Picture a patch of protein surface made mostly of strands. Valines and leucines give it a greasy face, but a glutamate and an arginine sit among them, and loops rich in proline and alanine run along the edge. A binder has to cover the grease without stranding the charges. How should it divide that work?

The surface belongs to a BFN domain-containing protein from Coriobacteriaceae, and the sequence we have may be just one domain of it. Everything I describe, structures and outcomes alike, comes from computation; nobody has measured binding here.

The target: MVRVDIETIVMATGSVPSLVVLRERASEADGGSTAPLRVLSIQTGPFEAAAISRGIEGVRGPRPITHDLFISTLAALGARLERVEINRVEAPIFYSRLIIARNRSEEIALDARPSDALALAVRSNAPIYVEDDVMNRASSAQRRTDEESRDEELDRFDRFAHTVTPDDF

Our binder is a nanobody, a single antibody domain that reaches its target mainly through three loops. I number it straight along the chain, not by an antibody scheme. At the outset the model can't place it on the target with any confidence.

The starting binder: EVQLVESGGGLVQAGGSLRLSCAASGSIDIYYLQRWYRQAPGKQRELVASIDINGFTNYVDSVKGRFTISRDNAENTLYLQMNSLKPEDTAVYYCWDLISGESVGSYWGQGTQVTVSS

Structure prediction before any mutation:
Amino acid sequence: MVRVDIETIVMATGSVPSLVVLRERASEADGGSTAPLRVLSIQTGPFEAAAISRGIEGVRGPRPITHDLFISTLAALGARLERVEINRVEAPIFYSRLIIARNRSEEIALDARPSDALALAVRSNAPIYVEDDVMNRASSAQRRTDEESRDEELDRFDRFAHTVTPDDF
Amino acid sequence: EVQLVESGGGLVQAGGSLRLSCAASGSIDIYYLQRWYRQAPGKQRELVASIDINGFTNYVDSVKGRFTISRDNAENTLYLQMNSLKPEDTAVYYCWDLISGESVGSYWGQGTQVTVSS
């Protein structure tokens, strides 16, 4: 299992798909390495991308949306989202599962679209993992981005979501 | 500023092959999505092929099995290998990149003419 973070959400219109970009988390044991951290993108719809973006931003509307309600439902039942696992790829489709814990002694694995799983993970601060096989088959090594301060979370979030229109030229 | 320059177009007989290149210059960190489009005279620009950051490819039905999109990130170059060319493939071909550099943005090349004679 490789732990990843959401690096970027590209919200696109028209024929360009929306993208959620996941980056491999740097290991403390990887000190001094200059090797690029791997990235993985998942194509999704614009509503799904927006739901993830809102969860990262912490934006709440006047009424809870489905992902807000799902987390509240888990809490009401004495359960919590332990982690999300992106566990399979059949190009171009990724599969994920929610690992839900109840009373520490019981874990339930539920199949979920990655878009829903990620929207829930950001709302519950649950860690996101990618199976080694999925990372090996679908990720690419790209230029490593510089780490940023946690105190700049709001500015960093403004960089997460980008609207791109392919016909703007 | 990112600039995209296509090359490799020209005149070719039906059944022939061409390899288009799209060289990117400027500050580029990540290629999120890369595409080839084409526009024949009097027609709308259409998607031909795409490759995403994962390496997953997609093609319009009319070119499947004949065209191959690929890239060399070390050379900052996108390719389109076009085999078994037909007169209906005659068009101006454009590359399009969705990339991260100084900011996230989409960029178009200027286009390269491909003419397939019968």

That sequence is our first template. Each variant is compared with the current template and replaces it only if it is predicted to do better.

We begin with D52L in the second loop and L98M in the third. Together they leave the binder a weaker binder, by prediction. D52L trades a negative charge for grease, while L98M swaps one greasy side chain for another. Neither template nor variant has a trustworthy pose, so the contacts can't tell us why. The template stays.

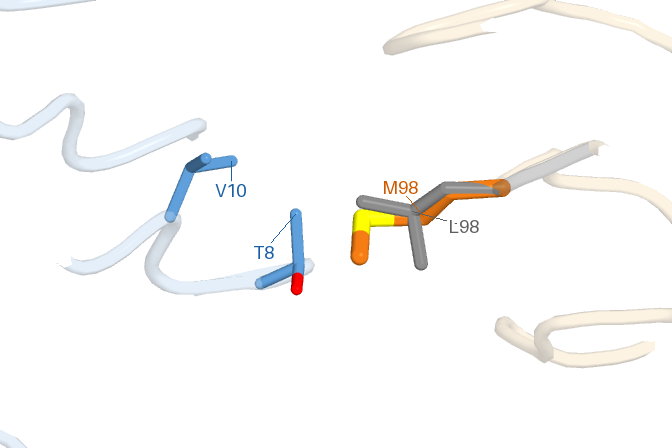
L98M in close-up, with the old side chain in gray, the new one in orange and target residues T8 and V10 in blue. The close-ups each come from a single predicted structure, whose polar contacts are dashed; only those that persist from model to model count as bonds in the text.

Now I53V, second loop, with S100K, third loop. What this pair does to predicted binding is strengthen it. A believable pose appears, in which V53 rests against V39 and S41 of the target. K100 has no lasting contact. A small greasy side chain plausibly suits the spot beside V39, but the two mutations came together, so neither earns the credit alone. This variant becomes the template.

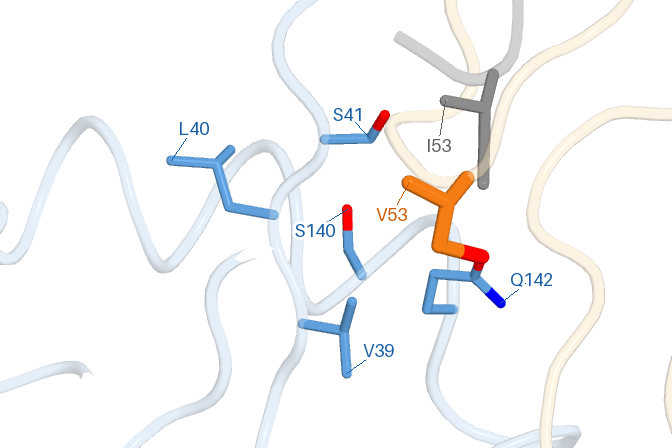
I53V in close-up, with target residues V39, L40, S41, S140 and Q142.

Next, D29N and I30N, neighbors in the first loop. Status of the pair: predicted affinity greatly diminished versus the template. In the template, D29 forms a salt bridge with the target's R23, and I30 sits against V39. The variant has no reliable pose. Asparagine carries no charge to offer R23 and is a polar partner for V39, which probably hurts. The template holds.

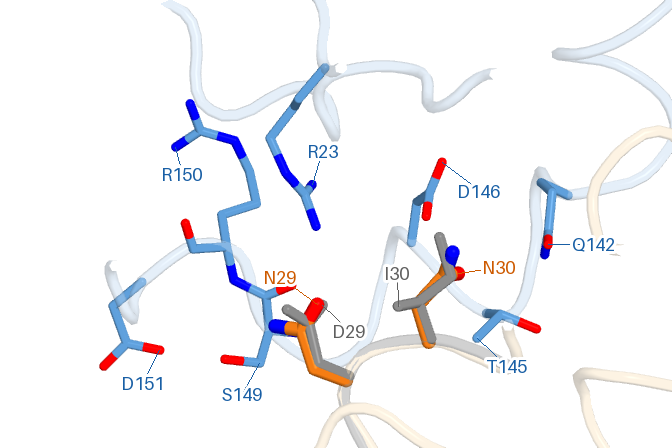
D29N and I30N in close-up, with target residues R23, Q142, T145, D146, S149, R150 and D151.

We return to the same loop with I30R, paired with K100H in the third. The pair is expected to weaken binding severely. I30 loses its place against V39, and the confident pose goes too. K100 had no steady contact to lose. The likely trouble is a positive charge put where a greasy side chain met a valine, with R23 also in the neighborhood. We keep the template.

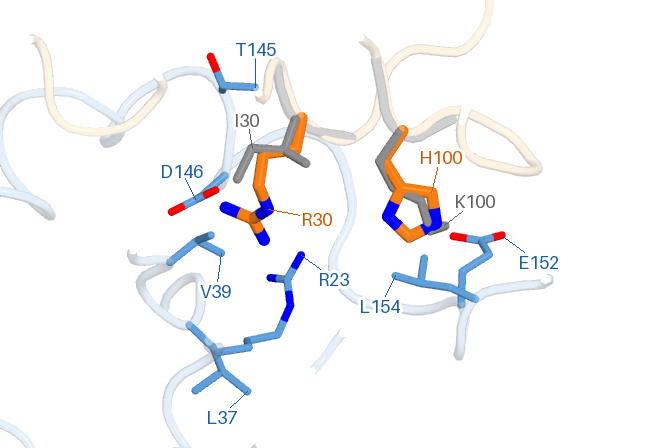
I30R and K100H in close-up, with target residues R23, L37, V39, T145, D146, E152 and L154.

Variant N54V plus W96N, second and third loops | predicted target affinity versus the template | far lower. N54's side chain hydrogen-bonds to the backbone of the target's S41 and also touches A138; W96 covers V16. In the variant, none of this can be placed with confidence. Valine's side chain can't hydrogen-bond, and asparagine lacks tryptophan's broad greasy surface, so both changes may cost something. The template is unchanged.

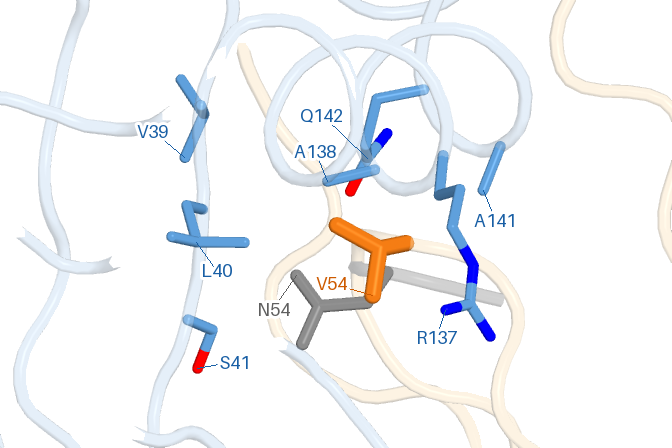
N54V in close-up, with target residues V39, L40, S41, R137, A138, A141 and Q142.

Consider Y32W in the first loop and G55R in the second. Relative to the template, this pair probably binds the same. Y32 hydrogen-bonds to the target's E7 and lies against T8 and V21. W32 settles in a different pose, against V10, V16 and L19, with a hydrogen bond from its side chain to the backbone of P17. G55 only grazes A141, and R55 holds nothing steadily. Perhaps the new greasy contacts make up for the lost ones. A tie doesn't displace the template.

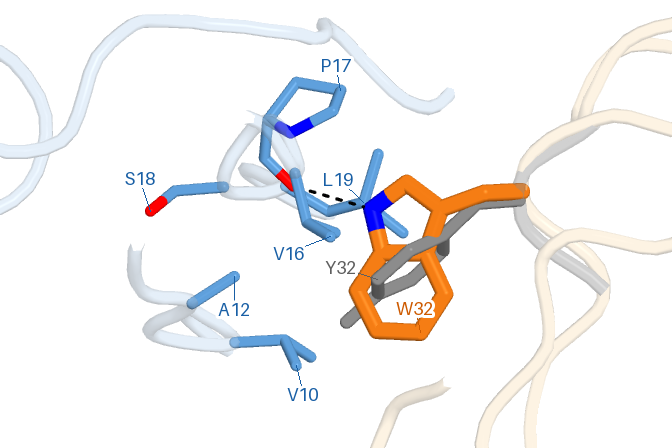
Y32W in close-up, with target residues V10, A12, V16, P17, S18 and L19.

Here are L33T, first loop, and N54Y, second loop. They leave the binder a far weaker binder, the model predicts. L33 covers the target's P17, and N54 has the S41 and A138 contacts we have already met. No dependable pose survives. Threonine is smaller and more polar than leucine, and tyrosine is much bulkier than asparagine, so a poor fit at either site is plausible. The template remains.

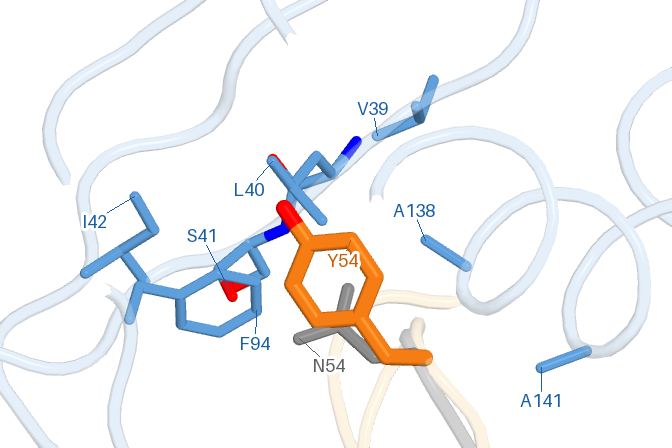
N54Y in close-up, with target residues V39, L40, S41, I42, F94, A138 and A141.

Stay in the first loop for Y31W and Y32R. What they do to binding, by prediction, is weaken it dramatically. Y31 has no steady contact in the template, so the contacts say little about its part. Y32 does have work to do, at E7, T8 and V21. Arginine could in principle pair with E7, yet the pose is lost; a charged side chain may sit badly beside V21. Back to the template.

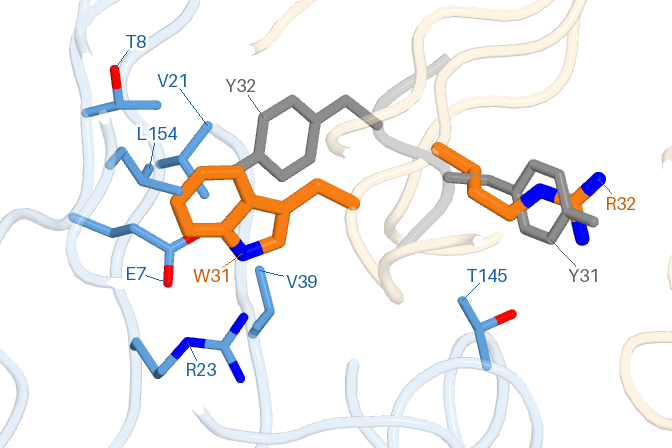
Y31W and Y32R in close-up, with target residues E7, T8, V21, R23, V39, T145 and L154.

Then Y31I, first loop, with K100S, third loop. Status: predicted affinity heavily diminished from the template. Neither original residue holds the target steadily, so the template's contacts don't explain the size of the drop. K100S does remove a positive charge, but whether that matters can't be read from this pair. The template carries on.

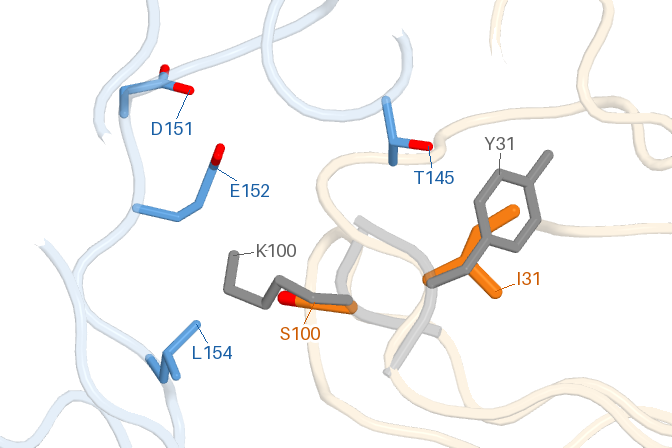
Y31I and K100S in close-up, with target residues T145, D151, E152 and L154.

G55L, second loop, and G101I, third loop, both replace glycine with something greasy. The pair is expected to weaken binding greatly. G55 grazes A141, G101 touches nothing steadily, and the variant has no sound pose. Glycine is the smallest and most flexible residue, so the added bulk may disturb the loops. The template survives.

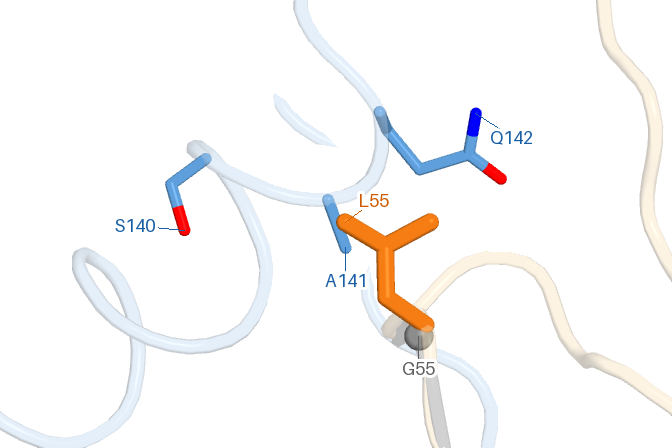
G55L in close-up, with target residues S140, A141 and Q142.

Variant L98V plus V104W, both in the third loop | predicted target affinity versus the template | lower. L98 lightly touches V10, V16 and L19, while V104 has no firm contact. The variant's pose can't be trusted. Valine is greasy like leucine but shorter, and tryptophan is far larger than valine, so size may be the issue at one site or both. No change of template.

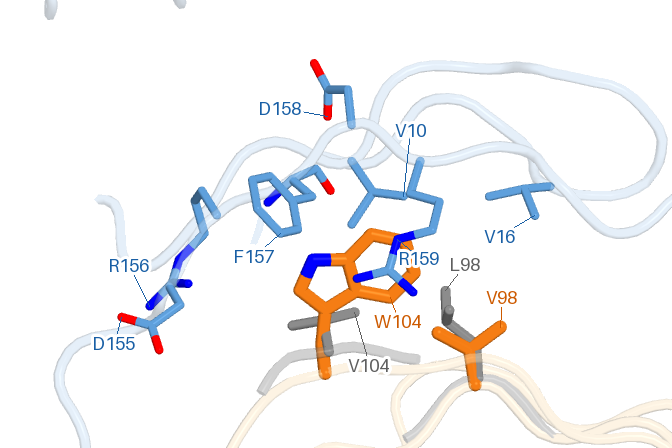
L98V and V104W in close-up, with target residues V10, V16, D155, R156, F157, D158 and R159.

The third loop again: V104Y and S106L. Relative to the template, the pair probably binds much worse. Neither V104 nor S106 has a steady contact to lose, so the contacts leave this unexplained. Both new side chains are larger, which may be hard to accommodate. We keep what we have.

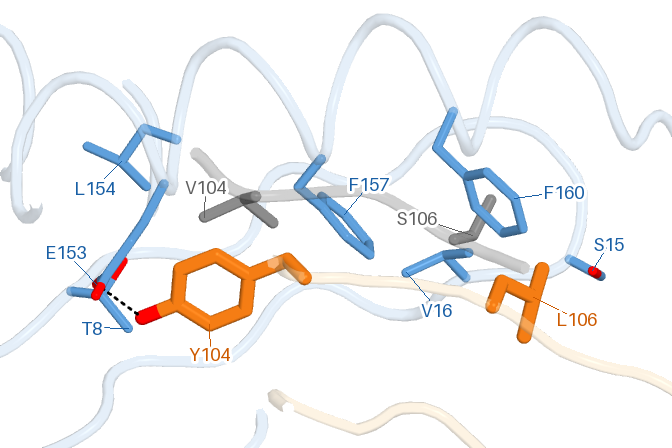
V104Y and S106L in close-up, with target residues T8, S15, V16, E153, L154, F157 and F160.

Now V53I, which restores the starting residue in the second loop, together with K100P in the third. They leave the binder a much weaker binder, again by prediction. V53's contacts with V39 and S41 can no longer be placed. Isoleucine is just as greasy and only slightly larger, while proline is rigid and uncharged; either could be at fault. The template stands.

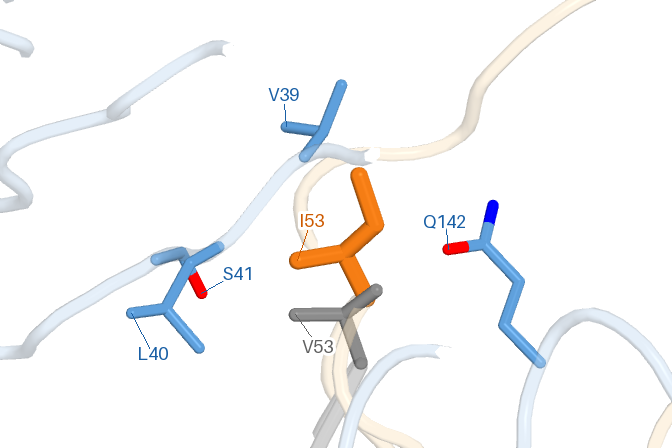
V53I in close-up, with target residues V39, L40, S41 and Q142.

Y32Q, first loop, joins F56N, second loop. What the pair does to predicted binding is weaken it drastically. Y32 works at E7, T8 and V21; F56 covers V89, A91, P92 and F94, a thoroughly greasy stretch of target. The variant gives no firm pose. Two aromatic side chains become small polar ones, a likely loss on such a surface. The template is kept.

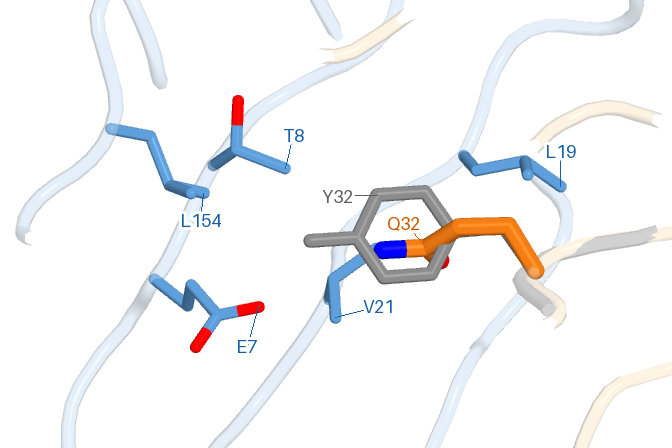
Y32Q in close-up, with target residues E7, T8, L19, V21 and L154.

Take Y32I, first loop, and E102S, third loop. Status: predicted affinity greatly improved over the template. I32 gives up the hydrogen bond to E7 and lies against V10 and V21. The pose shifts: I30 gains E7 and R23, K100 reaches E7, and L33 lets go of P17. Residue 102 has no steady contact before or after. A purely greasy side chain probably suits the two valines, though E102S also removes a negative charge, and we can't separate the two. This is our new template.

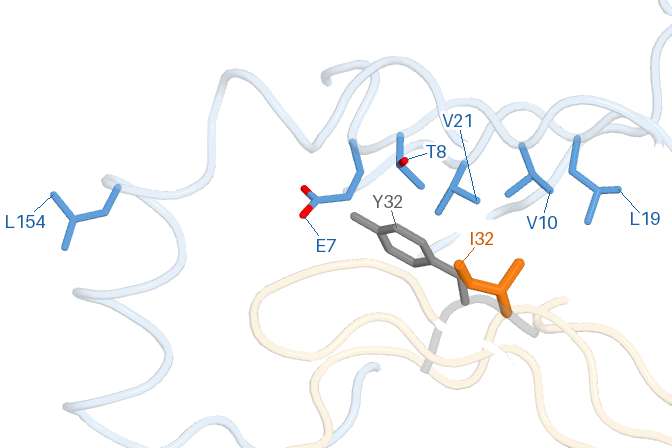
Y32I in close-up, with target residues E7, T8, V10, L19, V21 and L154.

D29E, first loop, goes with V104L, third loop. The pair is expected to weaken binding badly. D29 pairs with R23 despite having like-charged E7 nearby. E29 keeps the charge and the awkward neighbor, but bridges to R156 instead. V104's contact with T8 fades to light touches on T8, V10 and V164, and I32 loses V10. The longer acid seems to trade away a useful partner, perhaps at the cost of the greasy contacts. The template is retained.

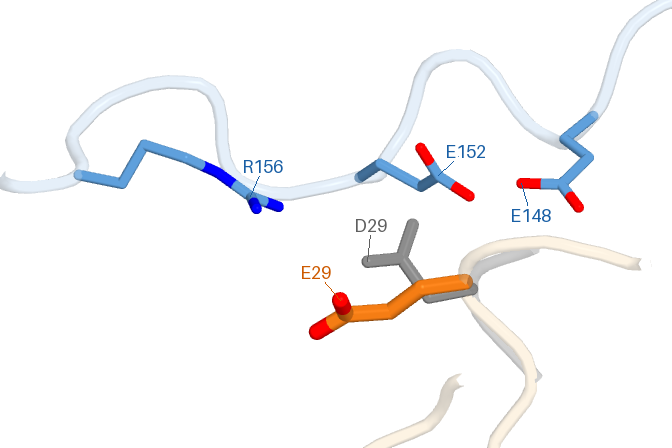
D29E in close-up, with target residues E148, E152 and R156.

L98I and S103G sit together in the third loop. Variant L98I plus S103G | predicted target affinity versus the template | higher. L98 rests on V10; I98 rests on V10 and V164. G103 drops a faint touch on D155, and K100 now lies near like-charged R23, which should not help. The wider greasy contact at 98 is a reasonable explanation, but the mutations aren't isolated. This variant becomes the template.

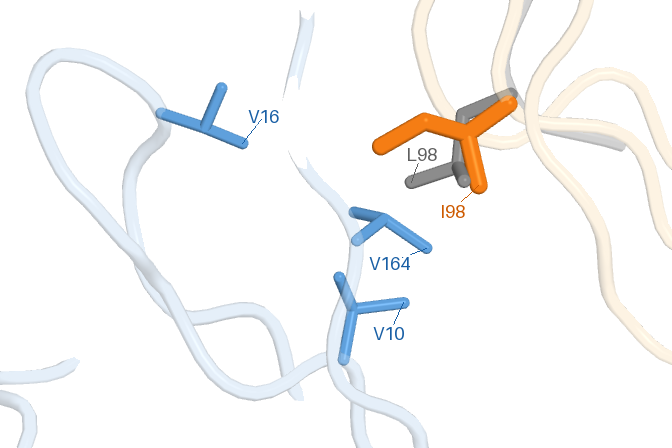
L98I in close-up, with target residues V10, V16 and V164.

That is also the best design overall, predicted to be far better than the start and now with a confident interface. It carries I53V, S100K, Y32I, E102S, L98I and S103G.

The final binder: EVQLVESGGGLVQAGGSLRLSCAASGSIDIYILQRWYRQAPGKQRELVASIDVNGFTNYVDSVKGRFTISRDNAENTLYLQMNSLKPEDTAVYYCWDIIKGSGVGSYWGQGTQVTVSS

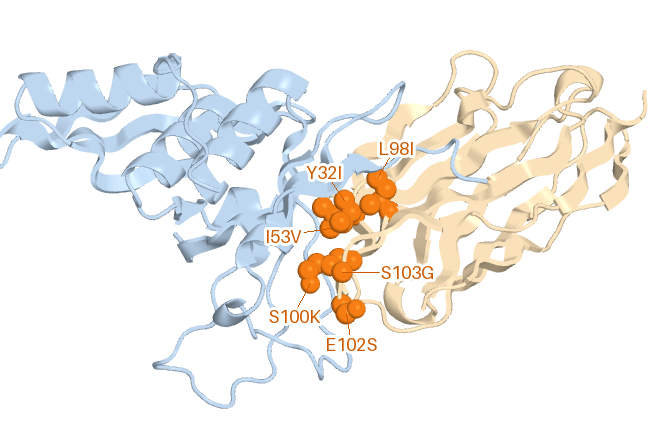
The whole final complex, with the target in pale blue, the binder in pale orange and the side chains that differ from the start as orange spheres.

So what does this target want? The predictions favor a greasy core: isoleucine at 30 against V39, isoleucine at 32 against V10 and V21, isoleucine at 98 against V10 and V164, and valine at 53 against V39, L40 and S41. Polar or charged replacements at 30 and 32 all fare far worse, though always alongside a second mutation. At 32, tryptophan merely ties with tyrosine.

Around that core, they favor aromatics at 56, over A91, P92 and F94, and at 96, over V16 and P166. Keep asparagine at 54 for S41; both valine and tyrosine do badly there.

For the charges, aspartate at 29 answers R23, and neither asparagine nor glutamate replaces it well. Lysine at 100 ends up bridging to E7, and every variant that removes it falls far behind, again never alone.

Finally, be wary of bulk: larger side chains at 104 lose each time, and leucine at 55 does too, although arginine there is tolerated. Since every variant pairs two mutations, treat these as well-founded leads, and test them one at a time.